User: The target is the KTSC domain-containing protein from the Rhizobium/Agrobacterium group.

Target sequence: MPDYLQCREAGEAGWELMRIHLRSKLIDSIEYDEMSFRMTVFMSNGQVREFCEVPVVVIADLCDASSPGNYYMRAIRNRYPAP

Starting minibinder: QRFRAVRDADGAADLVGELEKPDGRARVFVVVRDGIARIVAFVRLRGRPFIKTVAVAAEDFDPESLRFDIDRDALTLVYRLRDGPRRVRFRVPQ

The predicted pose of the binder on its target:
């Protein structure tokens, strides 16, 4: 296995957070920092929700879900801590 | 600066590598859970961000074989399974 570098702190220069728009009446878009595991959810009603400790695989599943809004309500909203 | 170690909140994701080119950027992880290896790619090309996954049986997958590259149009993953090599190309979404 190759040696791995230490995880850098959030906001490290050179990488802009990805804003990904979802096909959902509930969620407009998300941002995810894959180095700090922090996700921001931009709700369609204008509310903004933040979550910590969100695994990479959860982001992949959310983006691949047939109903991202349903997945969010069921698997994310009450499962990961807020800042 | 070829690979970075990253600790998932669940402690499972390994950073394979990252690329930054004029065409865009990519960062690729492998997550192994319940006998499944998932290759998870976070990609930005032509200003368009997207995430792609490939799932394979972990016992078949050689993580040391995984390579990736980007061009203007797509991410390409190359890796080996027990029965031979694989090449997968993900185009920029519409």
């Amino acid at each position: 296995m190759p040696d791995y570098l230490q995880c850098r702190e959030a906001g490290e220069a050179g990488w802009e957070l990805m804003r990904i728009h979802l096909r959902s009446k509930l969620i407009d878009s998300i941002e995810y920092d894959e180095m700090s595991f922090r996700m921001t959810v931009f709700m369609s009603n204008g509310q903004v929700r933040e979550f910590c400790e969100v695994p990479v695989v959860v982001i992949a599943d959310l983006c691949d879900a047939s109903s991202p809004g349903n997945y969010y309500m069921r698997a994310i909203r009450n499962r990961y801590p807020a800042p | 600066q070829r690979f970075r170690a990253v600790r998932d909140a669940d402690g499972a994701a390994d950073l394979v590598g990252e690329l930054e080119k004029p065409d865009g950027r990519a960062r690729v992880f492998v997550v192994v859970r319940d006998g499944i290896a998932r290759i998870v790619a976070f990609v930005r090309l032509r200003g368009r961000p997207f995430i792609k996954t490939v799932a394979v049986a972990a016992e078949d997958f050689d993580p040391e074989s995984l390579r990736f590259d980007i061009d203007r149009d797509a991410l390409t993953l190359v890796y080996r399974l027990r029965d031979g090599p694989r090449r997968v190309r993900f185009r920029v979404p519409q």

Reply: Every structure and binding effect here is a computed prediction, presumably a sensible estimate but never a measurement.

User: The first candidate is Val40Leu/Pro49Leu/Ile51Trp. How does it fare?

Reply: Binder Val40, on strand 3, rests against target Val56 and Ala60. On strand 4, Pro49 touches target Met18 and Ile20, and Ile51 touches target Ile20 and Ala60. The candidate is predicted to bind worse than the start. It has no reliable placement on the target, perhaps because larger side chains crowd this hydrophobic patch.

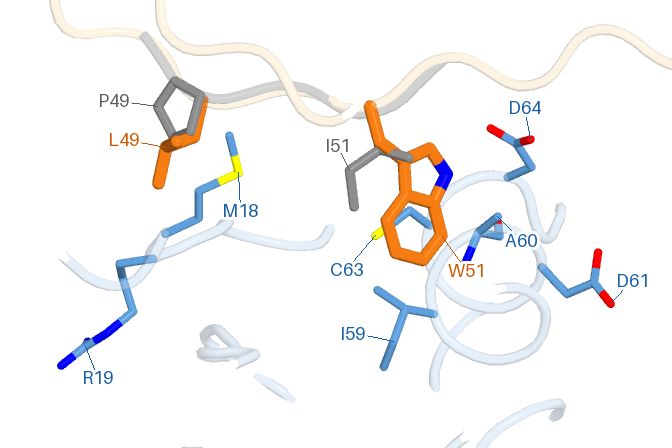
Ile51Trp and Pro49Leu on the earlier pose near target Met18 and Ala60, with old side chains gray, new ones orange and target residues blue. Here and below, any dashes link polar atoms that lie close in one sampled model; a bond that most other predictions lack is treated as absent in the text.

User: What about Arg25Lys/Arg38Gly?

Reply: Binder Arg25, in a loop, lies against target Trp15 and hydrogen-bonds to the Glu16 backbone. Arg38, on strand 3, touches target Val57 and forms a salt bridge with Asp61. The pair is predicted to be deleterious, and no dependable pose emerges. Glycine cannot keep that bridge and tends to destabilize strands, a plausible cause, though the edits are not separated.

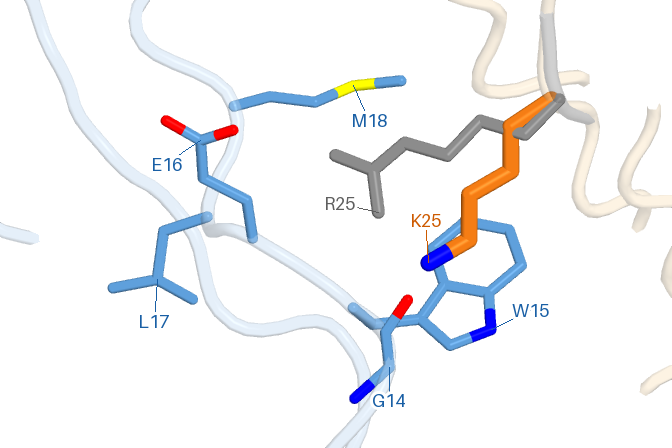
Arg25Lys overlaid on the earlier pose, beside target Trp15 and Glu16.

User: And Ile51Ala alone?

Reply: Binder Ile51 spans target Ile20 and Ala60. With alanine there, the design is a poorer predicted binder. Its placement is uncertain, and a methyl group is probably too short to cover these two nonpolar residues.

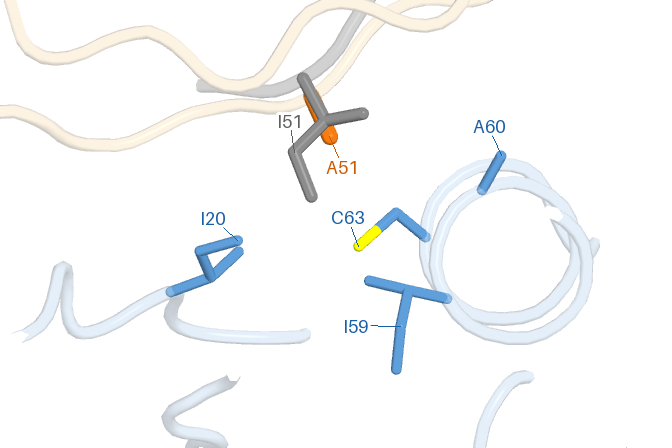
Ile51Ala with target Ile20, Ile59, Ala60 and Cys63.

User: What does Phe29Asp/Val40Leu/Thr53Met do?

Reply: Binder Phe29, on strand 2, contacts target Glu34 and Val56. Val40 meets target Val56 and Ala60, while Thr53, on strand 4, grazes target Ala60 and Asp64. This candidate is expected to be a much weaker binder, with no trustworthy pose. Aspartate would replace a nonpolar ring with a negative charge near target Glu34, which may repel it, but the other edits could contribute.

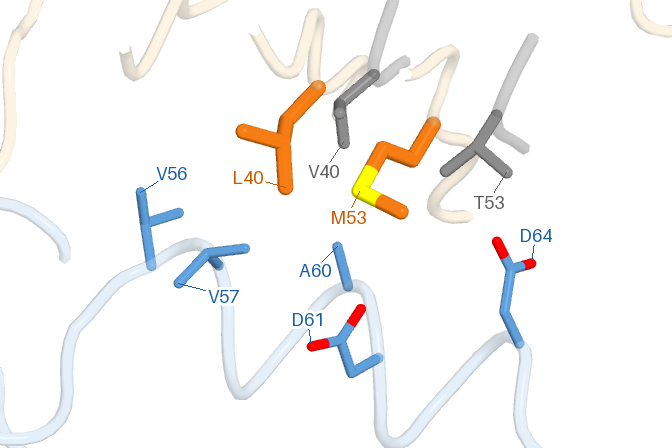
Val40Leu and Thr53Met opposite target Val56, Ala60 and Asp64.

User: How about Phe42Ala?

Reply: From strand 3, binder Phe42 reaches target Met18, Tyr32, Glu34, Val56 and Ile59. The edit is computed to be unfavorable, and the complex is no longer well defined. Removing the ring likely leaves a gap where the target's strands meet its helix.

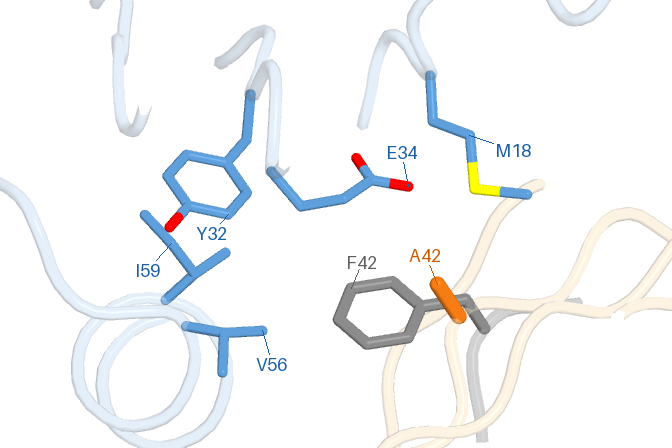
Phe42Ala among target Met18, Tyr32, Glu34, Val56 and Ile59.

User: What happens with Arg27Tyr?

Reply: Binder Arg27, on strand 2, lies along target Trp15, Glu34 and Met35 and forms a salt bridge with Glu34, although the like charge of target Arg8 is nearby. Tyrosine is predicted to be deleterious. No clear pose results, suggesting that arginine's reach and charge are worth more than relief from that repulsion.

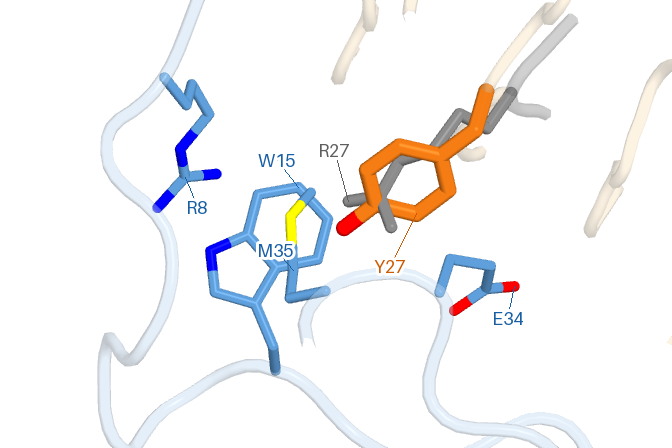
Arg27Tyr with target Arg8, Trp15, Glu34 and Met35.

User: And Arg7Trp/Arg25Ile/Phe42Ile?

Reply: Binder Arg7, in a loop, brushes target Phe37. Arg25 meets target Trp15 and Glu16, and Phe42 sits in the patch around target Met18 and Tyr32. The combination is predicted to bind worse and cannot be placed reliably. As with alanine, losing the ring at position 42 may be responsible, but that edit is not isolated here.

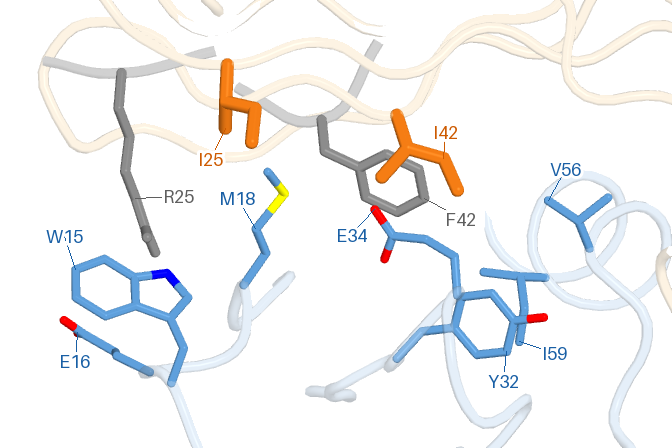
Phe42Ile and Arg25Ile near target Trp15, Glu16, Met18 and Tyr32.

User: What about Arg25Tyr?

Reply: Binder Arg25 touches target Trp15 and hydrogen-bonds to the Glu16 backbone. The edit is predicted to be neutral, so the start remains the running best. In a shifted pose, tyrosine keeps the Trp15 contact without the hydrogen bond, which suggests that this bond is dispensable.

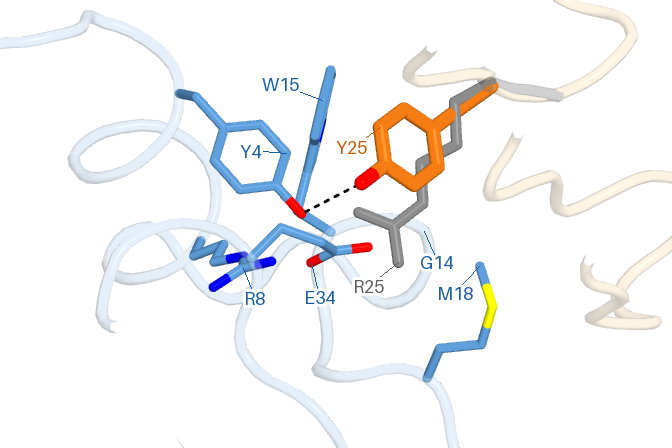
Arg25Tyr near target Trp15, with the old binder overlaid on the new pose.

User: How does Arg4Ser/Arg38Leu/Arg44Tyr compare?

Reply: Binder Arg4, in a loop, has no consistent partner. Arg38 meets target Val57 and Asp61, and Arg44, on strand 3, skims target Leu17 and Met18. The set is computed to be strongly unfavorable, with no settled pose. Both candidates that replace Arg38 give up its salt bridge, a possible shared cause, though neither tests it alone.

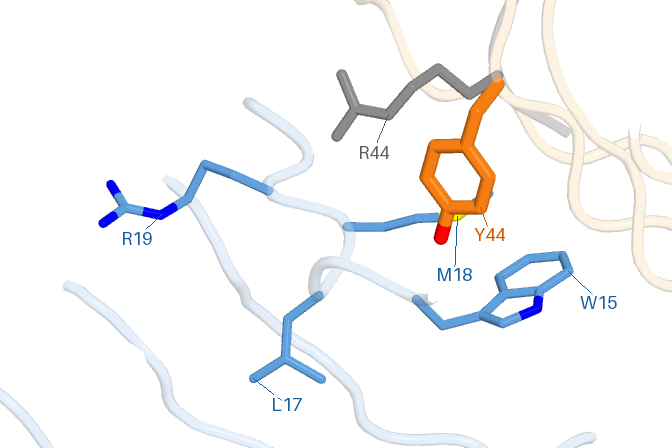
Arg44Tyr on the earlier pose, beside target Trp15, Leu17, Met18 and Arg19.

User: And Glu20Tyr?

Reply: Binder Glu20, in a loop, only grazes target Trp15. This candidate is a better predicted binder and becomes the running best. The tyrosine makes no lasting contact, but the pose moves. Binder Arg44 gains contact with target Trp15 and a salt bridge to Glu34, while binder Asp10 trades target Pro55 for a bridge to Arg79. Binder Arg25 leaves Trp15, and binder Arg27 loses its Glu34 bridge. The benefit therefore seems indirect.

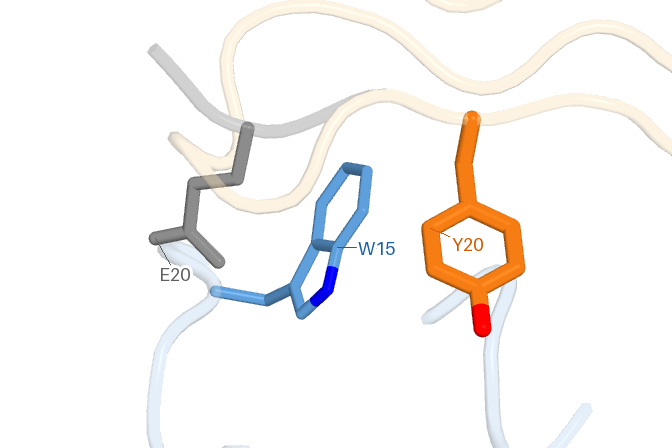
Glu20Tyr and target Trp15, with the old binder overlaid on the new pose.

User: On that background, what does Phe42Lys/Arg44Met do?

Reply: Binder Phe42 occupies the patch around target Met18. Arg44 now touches target Trp15 and Met18, hydrogen-bonds to the Glu16 backbone and pairs with Glu34. The candidate is predicted to bind far worse, and its placement is unresolved. Lysine would put a charge in a largely nonpolar site, and methionine cannot reproduce arginine's polar bonds, so either could be costly.

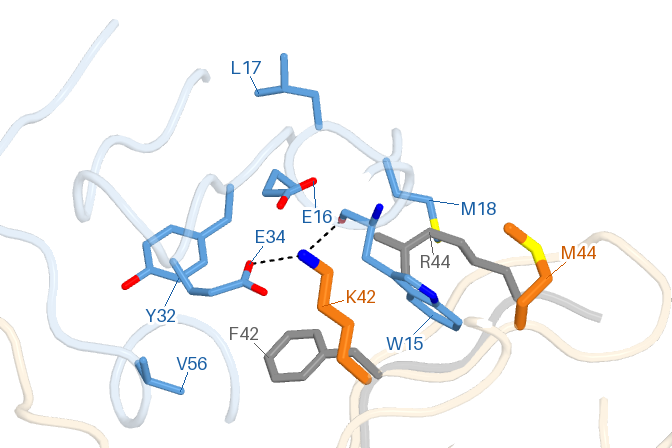
Phe42Lys and Arg44Met with target Trp15, Met18, Tyr32 and Glu34.

User: What about Asp10Glu/Leu15Ile/Arg44Asn?

Reply: Binder Asp10, in a loop, pairs with target Arg79. Leu15, on strand 1, has no regular contact, and Arg44 engages target Trp15, Glu16, Met18 and Glu34. A weaker binder is expected. In the altered pose, binder Glu10 touches target Pro55 and binder Pro49 gains target Ile20, but Ile15 and Asn44 hold no steady contacts. Asparagine is probably too short to replace arginine, though the lost Arg79 bridge may also matter.

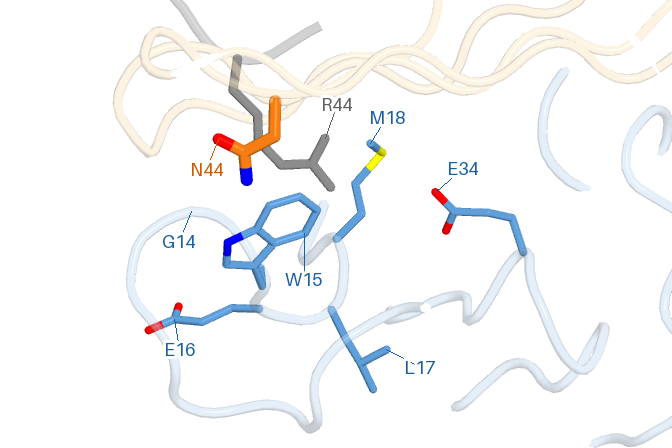
Arg44Asn near target Trp15, Glu16, Met18 and Glu34.

User: How does Asp8Leu/Arg27Lys fare?

Reply: Binder Asp8, in a loop, lightly touches target Pro55, and Arg27 lies against target Trp15, Glu34 and Met35. The pair is predicted to be strongly deleterious. Leu8 settles against target Phe37 and Pro55, while Lys27 keeps Trp15 and Glu34 but loses Met35. The pose shifts, and binder Arg44 loses its links to target Trp15, Glu16 and Glu34. These losses apparently outweigh new contacts from binder Arg25, Val40 and Pro49.

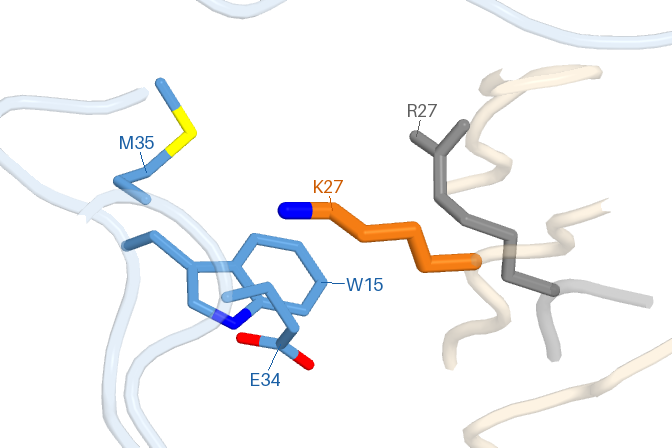
Arg27Lys beside target Trp15, Glu34 and Met35.

User: And Val43Phe?

Reply: Binder Val43, on strand 3, has only a glancing contact with target Met18. The result is a far poorer predicted binder. Phenylalanine engages Met18 no more closely, and the binder moves: Asp10 loses target Arg79, and Arg44 loses target Trp15 and Glu16, while Pro49 gains target Ile20 and Thr53 hydrogen-bonds to target Asp64. The bulky ring may disturb how the sheet sits, but the contacts do not clearly explain so large a drop.

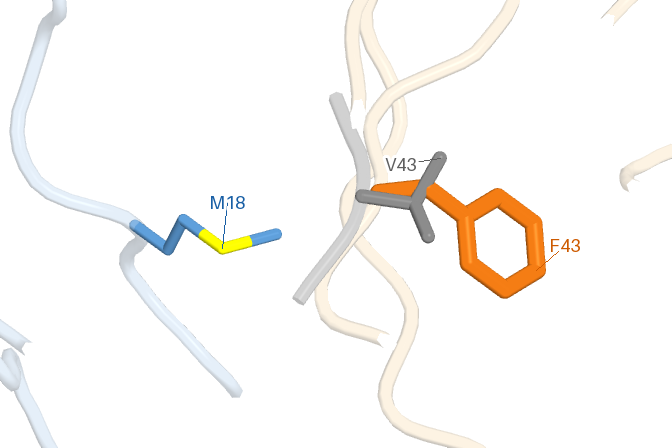
Val43Phe next to target Met18.

User: What happens with Ala9Pro/Arg44Ser?

Reply: Binder Ala9, in a loop, has no stable contact in the running best, whereas Arg44 reaches target Trp15, Glu16, Met18 and Glu34. Together the edits are computed to be unfavorable. In a changed pose, Pro9 meets target Phe37, Glu53 and Pro55, and binder Arg7 and Asp10 gain contacts there too. However, Ser44 retains only Trp15, and binder Phe42 loses target Glu34. Losing arginine's bonds likely costs more than the loop gains.

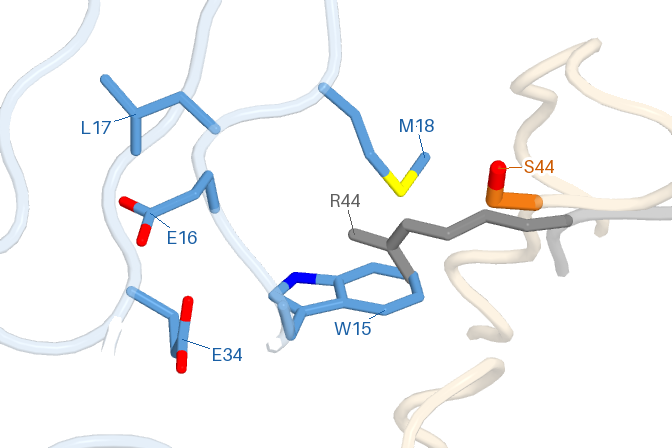
Arg44Ser with target Trp15, Glu16, Met18 and Glu34.

User: How about Ala9Pro/Tyr20Glu/Thr53Ser?

Reply: Binder Ala9 and Tyr20 lack regular partners, and Thr53 skims target Ala60 and Asp64. This candidate, which restores the original Glu20, is predicted to bind better and becomes the running best. The edited positions make no new contacts. As the pose adjusts, binder Arg25 regains target Trp15, Arg27 its bridge to target Glu34, and Pro49 its contact with target Ile20. Binder Asp10 loses target Arg79, and Arg44 loses target Trp15 and Glu16. This exchange does not clearly explain the gain, and no single edit can take credit.

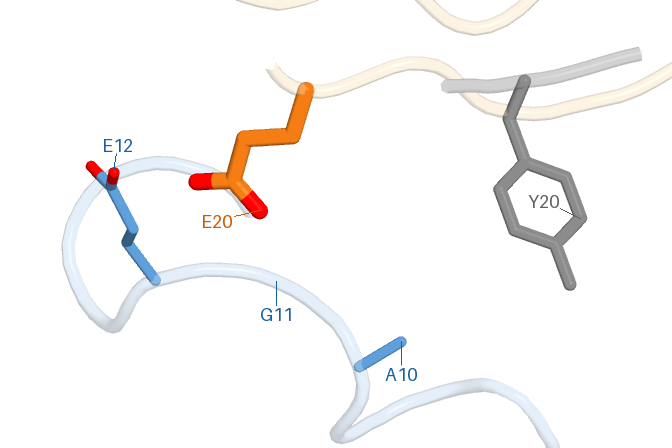
Tyr20Glu near target Ala10, Gly11 and Glu12, with the old binder overlaid on the new pose.

User: What does Ala5Arg/Glu18Arg do from there?

Reply: Binder Ala5, in a loop, has no persistent contact, and Glu18, on strand 1, brushes target Ala10 and Trp15. The pair is predicted to be beneficial and is carried forward. Arg18 rests against target Met35, while Arg5 finds no steady partner. With a shift in pose, binder Arg7 and Pro9 reach target Phe37, and Arg7 forms a salt bridge with target Glu53, although binder Arg25 leaves Trp15. Added positive charge may suit this acidic target, but the two edits are not tested separately.

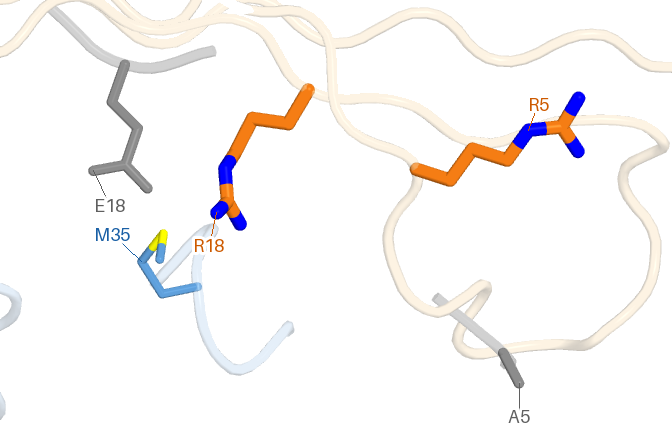
Glu18Arg and Ala5Arg with target Met35, the old binder overlaid on the new pose.

User: Which design is best overall?

Reply: The one carrying Ala5Arg/Ala9Pro/Glu18Arg/Thr53Ser. It is expected to be a much stronger binder than the start, and its interface is modelled with confidence.

Its sequence: QRFRRVRDPDGAADLVGRLEKPDGRARVFVVVRDGIARIVAFVRLRGRPFIKSVAVAAEDFDPESLRFDIDRDALTLVYRLRDGPRRVRFRVPQ

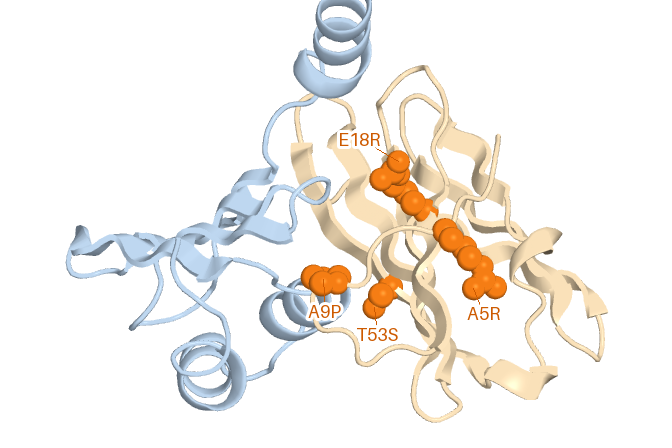
The whole final complex, with the target pale blue, the binder pale orange and side chains that differ from the start as orange spheres.

User: What does this target want from a binder?

Reply: The predictions favor a nonpolar sheet face over target Met18, Ile20, Tyr32, Val56, Val57 and Ala60. On the binder, that means an aromatic ring at 42 and a medium-sized hydrophobic side chain at 51, since alanine at either is unfavorable. Binder Phe29, Val31, Val40 and Pro49 complete the face, though none is tested alone.

Around it, they favor arginines that reach the target's acidic residues: binder Arg27 and Arg44 at target Glu34, Arg38 at target Asp61, and Arg7 at target Glu53. The first two also lie against target Trp15, and Arg44 bonds to the target's Glu16 backbone. Of these, only Arg27 is changed in isolation, but every candidate replacing Arg38 or Arg44 is predicted to bind worse. Binder Pro9 near target Phe37 and Arg18 near target Met35 extend the edges, while binder position 25 tolerates tyrosine.

The predictions argue against shrinking the central hydrophobic residues, putting charges among them or replacing the arginines that face Glu34 and Asp61. They also disfavor a bulky ring at binder position 43 and enlarging 40, 49 and 51 together. Edits with little direct contact can reposition the whole binder, so each is best judged by what happens across the entire modelled interface.